The binder covers a largely polar surface on a histidine phosphatase family protein from the Terrabacteria group. Loops form much of this surface, which carries arginines and histidines, several acidic side chains, a tryptophan and a proline.

Target sequence: MLNLMVMRHGKSDWDAESSDDHSRPLNTRGKQSAERMGVVLRELGLIPELVVSSTALRARSTAELARISGGWDSRLVLDEDLYGASVRETLAVAAHHGGSASRIMLVGHQPTWGMVIAHLTGSHAEMRTATVADIEVHAESWDDVGQSRGALVSLLQARTFMHGTE

Starting binder, a 67-residue helical minibinder: DDEELRAHLLEIVIELMEERGEDDEEKAKEFLRKIEEDPELFKELKKMNPDEQAKKIKEEFKKYFKI

This is the structural model for those sequences.
Amino acid sequence: MLNLMVMRHGKSDWDAESSDDHSRPLNTRGKQSAERMGVVLRELGLIPELVVSSTALRARSTAELARISGGWDSRLVLDEDLYGASVRETLAVAAHHGGSASRIMLVGHQPTWGMVIAHLTGSHAEMRTATVADIEVHAESWDDVGQSRGALVSLLQARTFMHGTE
Amino acid sequence: DDEELRAHLLEIVIELMEERGEDDEEKAKEFLRKIEEDPELFKELKKMNPDEQAKKIKEEFKKYFKI
Repeated sequence: MLNLMVMRHGKSDWDAESSDDHSRPLNTRGKQSAERMGVVLRELGLIPELVVSSTALRARSTAELARISGGWDSRLVLDEDLYGASVRETLAVAAHHGGSASRIMLVGHQPTWGMVIAHLTGSHAEMRTATVADIEVHAESWDDVGQSRGALVSLLQARTFMHGTE
Repeated sequence: DDEELRAHLLEIVIELMEERGEDDEEKAKEFLRKIEEDPELFKELKKMNPDEQAKKIKEEFKKYFKI
């Protein structure tokens, strides 16, 4: 059994509209929720061995803040193929990087994260910003993830763990 | 290729709707379908880089919602 986690980046700052899309940063709430989810995942025992993030600044910042705030010992890798990815491309990224890890996290974007969950599990999950989904993939190797099915084990919305900050 | 374009455009529309307090992904998909129904606009978008696409979609979003 393998665990594929997908995390949608935190809320972005649209007031920087003169910036290119790839460099659109997190807003204050987005940073806070990323930090909070980093701590939550540590407390729940759900620290990934590997984090693969989209190169978009909002995704990379989410991954970095969660890892730092949660004190994760995860490797962090950037992969540009997660920016604007299809479901197929997303699962190919997991297959490429997953190796011997039993739990990995991909940090990226809607609508693809919702579509990945539906593809693997048949579940329709609301992937609000900073949401983490944990999918148990019924495969023995990441090389097989593209042809596998899974079960949605948890859907952790940042709002559930934020008090007075949203 | 078109799949990547649609994913990029739909992300932008979803986030713009969230800024308006609207969490309805189906409305975002409906908007994108209307963009795709304009073959000259969609052909133009295909020629753009991702940043130009984001700017153009934001312009079309503002026109559609009259903001």

All structures and binding effects here come from computation, with no measurements behind them. Each variant is compared with the template, the best design up to that point.

## Variant 1: E11R and E19Y

In the binder's first helix, Glu11 forms a salt bridge with target Arg58, hydrogen-bonds to His9 and His109, and lies against Gln110. Binder Glu19 pairs with target Lys11 and rests on Trp14. The variant scores far below the template, with no reliable placement on the target. Putting a positive charge near Arg58 and removing Lys11's partner may both contribute.

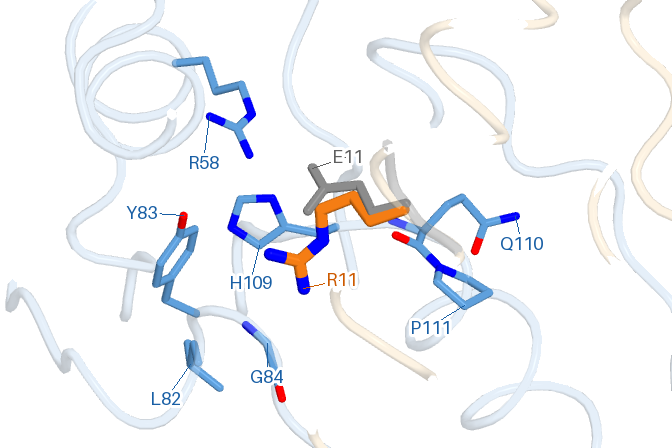
E11R, overlaid on the earlier pose near target Arg58, His109 and Gln110, with the old side chain gray, the new one orange and target residues blue. Throughout, dashed lines are the polar contacts of just the one model drawn; the description keeps to bonds found in a majority of the models.

## Variant 2: E11K

Binder Glu11, the partner of target Arg58, His9 and His109, becomes lysine. The result is far below the template. Lys11 pairs with target Asp21 and touches Tyr83 and His109, but sits near the like-charged Arg58. Binder Glu15 and Glu19 also lose their links to target Ser12 and Lys11, respectively. Charge reversal probably unsettles the neighboring network.

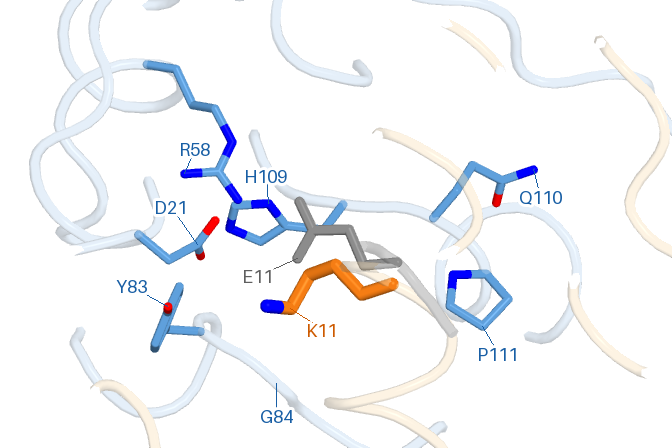
E11K with target Asp21, Arg58, Tyr83 and His109.

## Variant 3: L10F and E19Q

Binder Leu10 lies against target Pro111, while binder Glu19 contacts target Lys11 and Trp14. Together the changes score far below the template, and the complex is uncertain. Phenylalanine may crowd the proline, and neutral glutamine cannot form a salt bridge, but their effects are not separated.

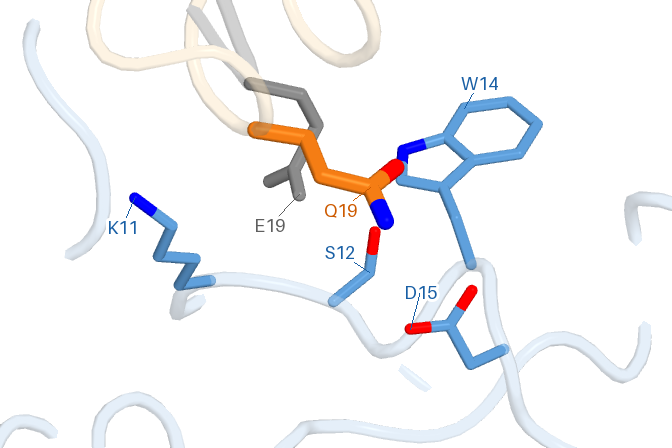
E19Q with target Lys11, Ser12 and Trp14.

## Variant 4: E15S and D51N

Binder Glu15 hydrogen-bonds to target His9 and Ser12, pairs with Arg24 and leans on Trp14. Asp51, in the binder's fourth helix, sits near target Asp20 and hydrogen-bonds to the backbone of Asp21. This pair falls far below the template and gives no dependable pose. Asparagine should ease repulsion from Asp20, so the short, uncharged serine is the likelier, though unproven, cause.

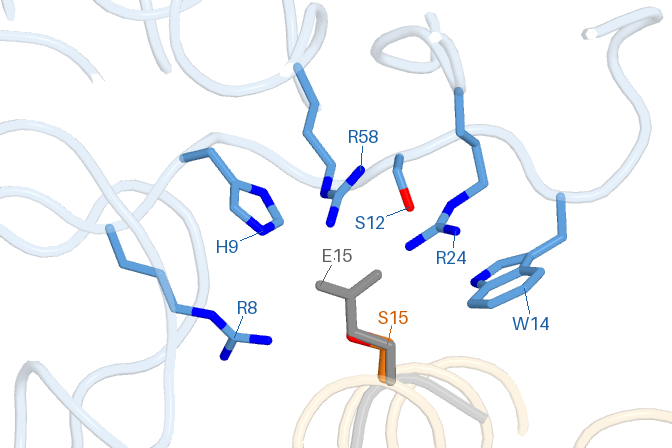
E15S with target His9, Ser12, Trp14 and Arg24.

## Variant 5: I14R and L16G

Binder Ile14 and Leu16 make nonpolar contacts with target Pro111 and Trp14, respectively. The template scores far above this variant, whose binding mode is unresolved. Arginine brings charge to a nonpolar contact, while glycine removes a side chain and may loosen the helix.

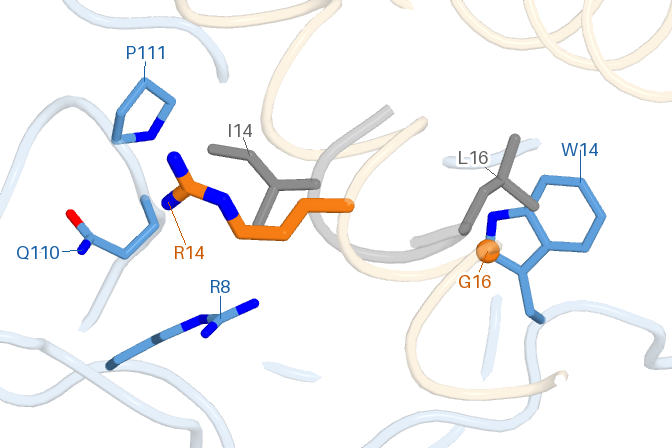
I14R and L16G with target Trp14, Gln110 and Pro111.

## Variant 6: A54R

Ala54, in the binder's fourth helix, sits against target Asp21. With arginine there, the design scores far below the template. Arg54 lies on target Trp14 near the positive Arg24, and binder Glu15 loses its hydrogen bond to target Ser12. Both bulk and charge may be unwelcome here.

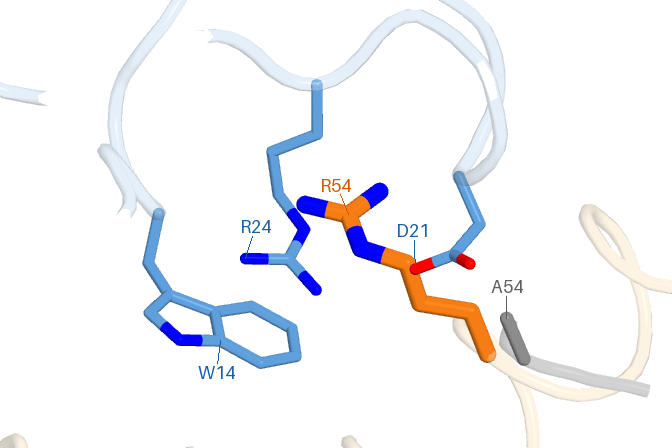
A54R with target Trp14, Asp21 and Arg24.

## Variant 7: E15D

This change shortens binder Glu15, which reaches target His9, Ser12, Trp14 and Arg24, by one carbon. It lands far below the template, without a trustworthy pose. Since the charge is retained, reach seems to matter.

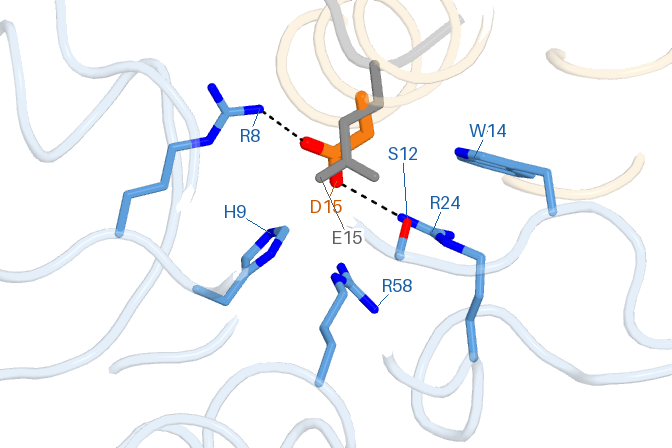
E15D with target His9, Ser12, Trp14 and Arg24.

## Variant 8: E18D

Binder Glu18, in the first helix, forms a salt bridge with Arg8 on a target strand. Aspartate scores far below the template and leaves the docking uncertain. The shorter side chain may struggle to reach the arginine.

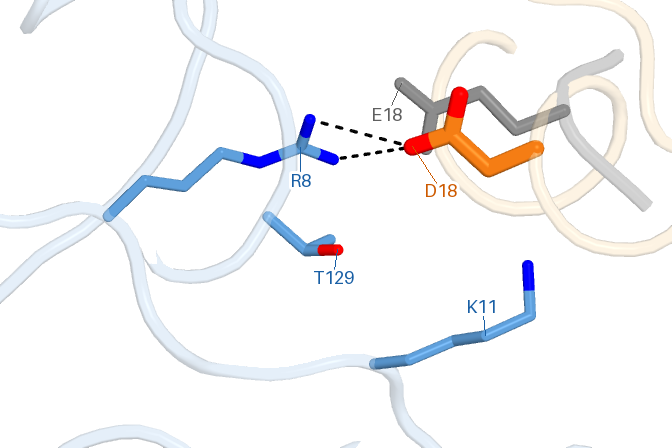
E18D with target Arg8, Lys11 and Thr129.

## Variant 9: I14V and L16F

Binder Ile14, on target Pro111, shrinks, while binder Leu16, on target Trp14, becomes aromatic. The combination scores far below the template, and no convincing complex emerges. Both remain hydrophobic, suggesting that shape matters at one or both positions.

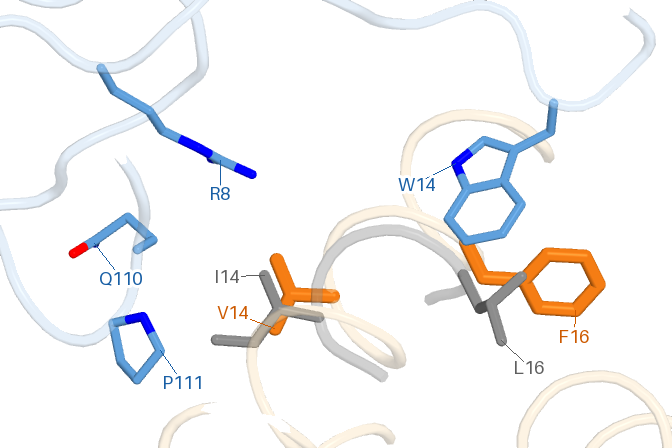
I14V and L16F with target Trp14, Gln110 and Pro111.

## Variant 10: D23E

Asp23, in the loop after the binder's first helix, pairs with target Arg128. Glutamate scores above the template. It keeps the salt bridge and also lies along Arg128, while binder Lys58 gains contact with target Trp14. The extra carbon plausibly allows closer packing. D23E is carried forward in the new template.

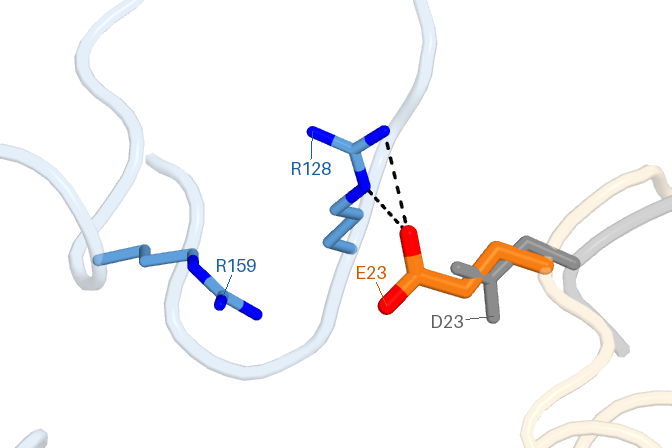
D23E with target Arg128 and Arg159.

## Variant 11: E18D

Binder Glu18, the partner of target Arg8, is shortened on the updated template. The variant scores far below it, again with no credible pose. The repeat supports a need for glutamate's length.

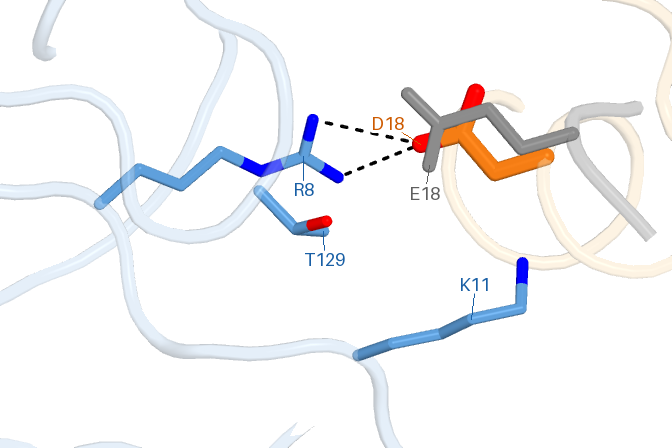
E18D with target Arg8, Lys11 and Thr129.

## Variant 12: E25K

Glu25, in the binder's second helix, hydrogen-bonds to target Gln110. Lysine puts the design far below the template. Lys25 pairs with target Glu126 instead, and binder Lys58 leaves target Trp14. The new salt bridge apparently fails to make up for the lost contacts.

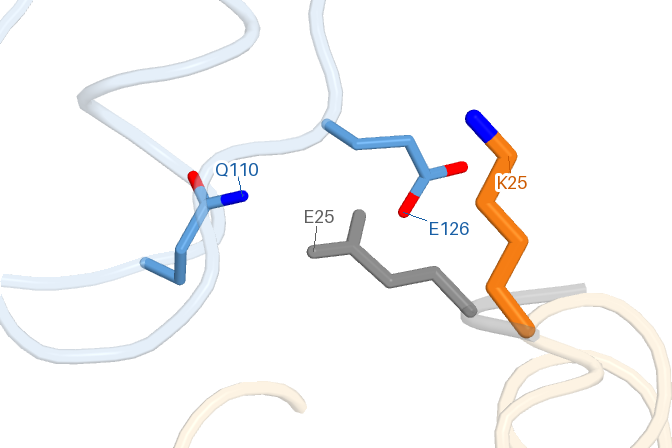
E25K with target Gln110 and Glu126.

## Variant 13: E15Q

In this template, binder Glu15 pairs with target Arg58 as well as Arg24, and still contacts His9, Ser12 and Trp14. Glutamine scores far below it, and the binder's position is uncertain. With length preserved, the loss points to a need for negative charge.

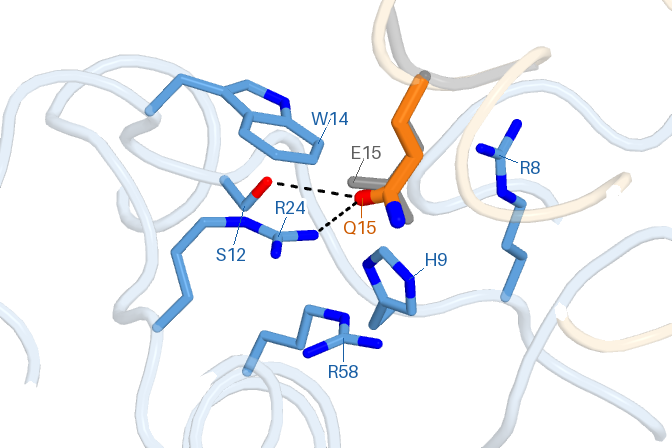
E15Q with target His9, Ser12, Arg24 and Arg58.

## Variant 14: E4Y and I12H

Early in the binder's first helix, Glu4 lies against the like-charged target Glu89. Binder Ile12 only grazes target Trp14 and Asp21. The changes score far below the template, yielding no reliable complex. The old contacts offer little explanation, and either ring could be responsible.

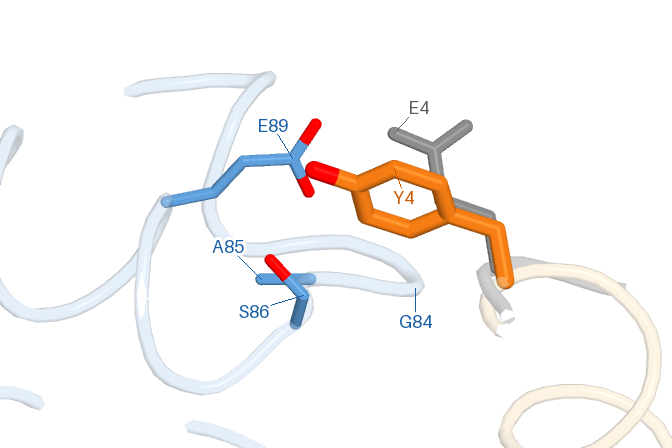
E4Y, overlaid on the earlier pose, with target Gly84, Ala85, Ser86 and Glu89.

## Variant 15: E15Y and E23Y

Tyrosines replace binder Glu15, in the polar network around target Arg24 and Arg58, and binder Glu23, on target Arg128. The outcome is far below the template, with the pose unresolved. Earlier results at position 15 suggest that change alone could account for it.

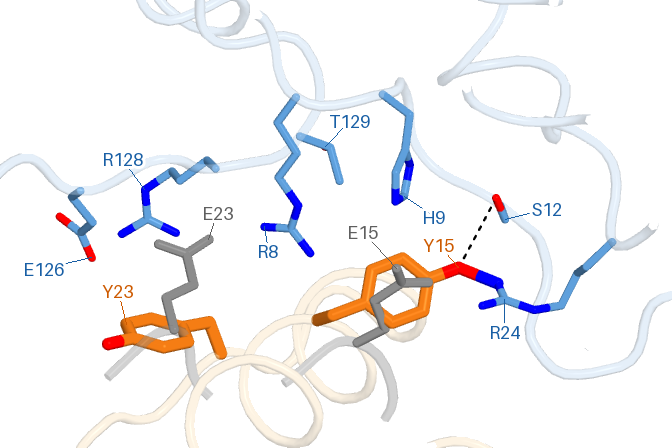
E15Y and E23Y with target His9, Ser12, Arg24 and Arg128.

## Variant 16: E4K

Binder Glu4, next to the negative target Glu89, has its charge reversed. This variant scores above the template. Lys4 forms a salt bridge with Glu89 and hydrogen-bonds to the backbone of target Gly84, so turning repulsion into attraction likely explains the gain. E4K joins D23E in the template.

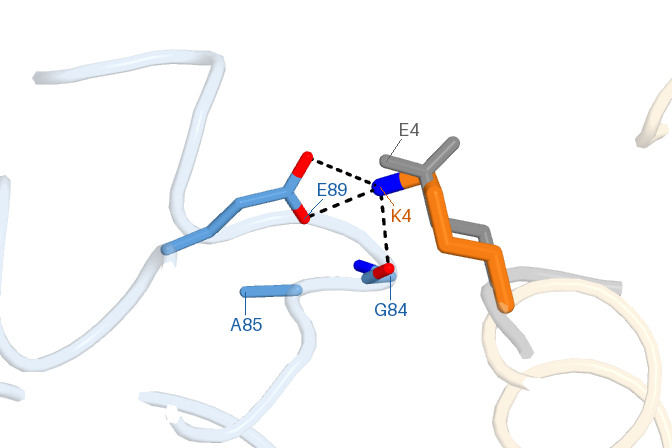
E4K with target Gly84, Ala85 and Glu89.

## Variant 17: E15D

Aspartate replaces binder Glu15, the link to target His9, Ser12, Trp14, Arg24 and Arg58, on the current template. It scores far below that template, though this time a pose is predicted. Asp15 pairs with target Arg8 and Arg24 and touches Trp14, but lacks the bonds to His9, Ser12 and Arg58. Binder Glu19 also loses target Lys11, and binder Lys4 loses Gly84. The shorter acid seems to rearrange the wider interface.

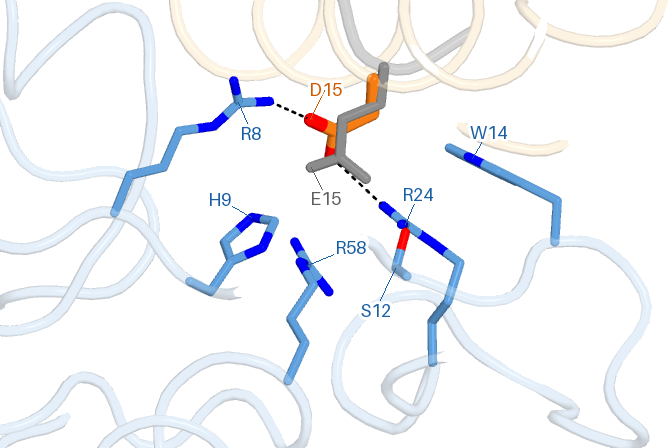
E15D with target Arg8, Trp14, Arg24 and Arg58.

## Variant 18: I12Q and E23T

Binder Ile12 brushes target Trp14 and Asp21, while binder Glu23 lies along target Arg128 and now pairs with both it and Arg159. The variant scores about level with the template, which is retained. Gln12 hydrogen-bonds to target Asp21 and Arg24, and binder Asp51 to the backbone of target His22. Thr23 still touches Arg128 but forms no salt bridge. Gains and losses may cancel, or both changes may matter little.

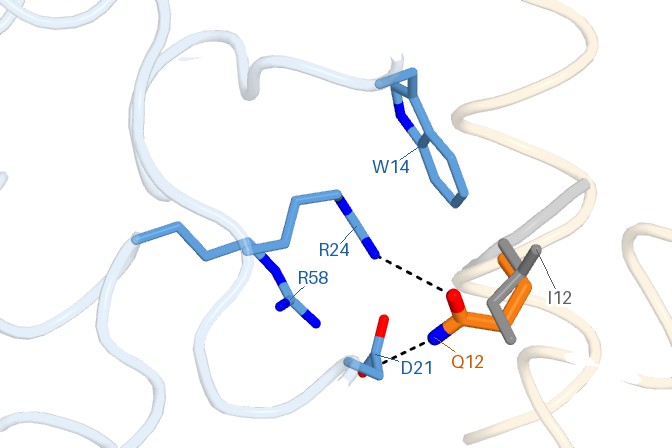
I12Q with target Trp14, Asp21, Arg24 and Arg58.

## Variant 19: A7I and E11D

Ala7, in the binder's first helix, scarcely reaches target Gln110, Pro111 and Thr112. Binder Glu11 pairs with target Arg58, hydrogen-bonds to His9 and His109, touches Gln110 and sits near Asp21. The pair scores above the template, and both changes are kept. Ile7 settles against target Gly84, Ala85 and Ser86, and binder Ile12 against Asp21. Asp11 retains the Arg58 salt bridge and His109 contact, but loses the histidine hydrogen bonds. Added packing may outweigh that loss, although neither change is tested alone.

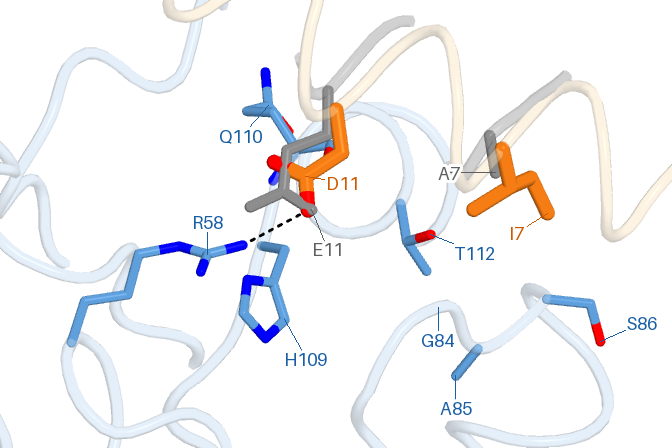
E11D and A7I with target Arg58, Gly84, Ala85, Ser86 and His109.

## The resulting design

The best design carries E4K, A7I, E11D and D23E. It scores far above the starting binder, and its interface is predicted with confidence.

Final binder: DDEKLRIHLLDIVIELMEERGEEDEEKAKEFLRKIEEDPELFKELKKMNPDEQAKKIKEEFKKYFKI

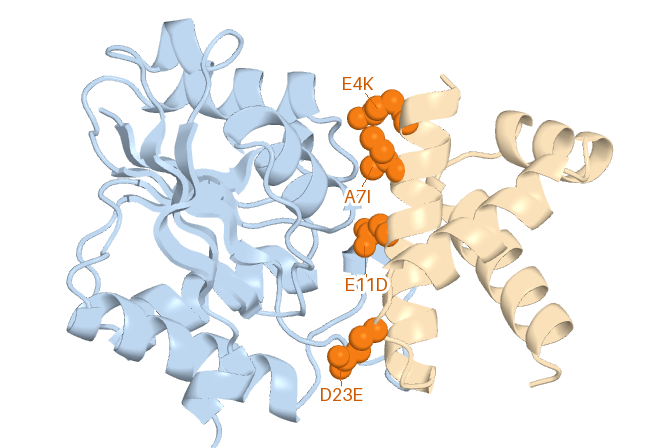
The final complex, with the target pale blue, the binder pale orange and the changed side chains as orange spheres.

## What this target wants

The predictions favor a first helix that presents acids to the target's basic and polar residues. Binder position 15 prefers glutamate, apparently for both its charge and its reach to target His9, Ser12, Arg24 and Arg58. Position 18 prefers glutamate against target Arg8. Position 11 favors an acid facing target Arg58, with aspartate accommodated alongside Ile7. Binder Glu19 against target Lys11 looks worth keeping, though it is never changed alone.

Around this core, the predictions favor binder Lys4 beside target Glu89, Glu23 along target Arg128, and Glu25 at target Gln110. Nonpolar packing comes from binder Ile7 on the target's Gly84–Ser86 loop, Leu10 and Ile14 on Pro111, and Leu16 on Trp14, although the evidence for these comes from paired changes.

The predictions argue against positive charge at binder positions 11 and 25, arginine in place of Ala54, shortening Glu15 or Glu18, and neutralizing Glu15. A new salt bridge is expected to help most where it leaves the existing network intact.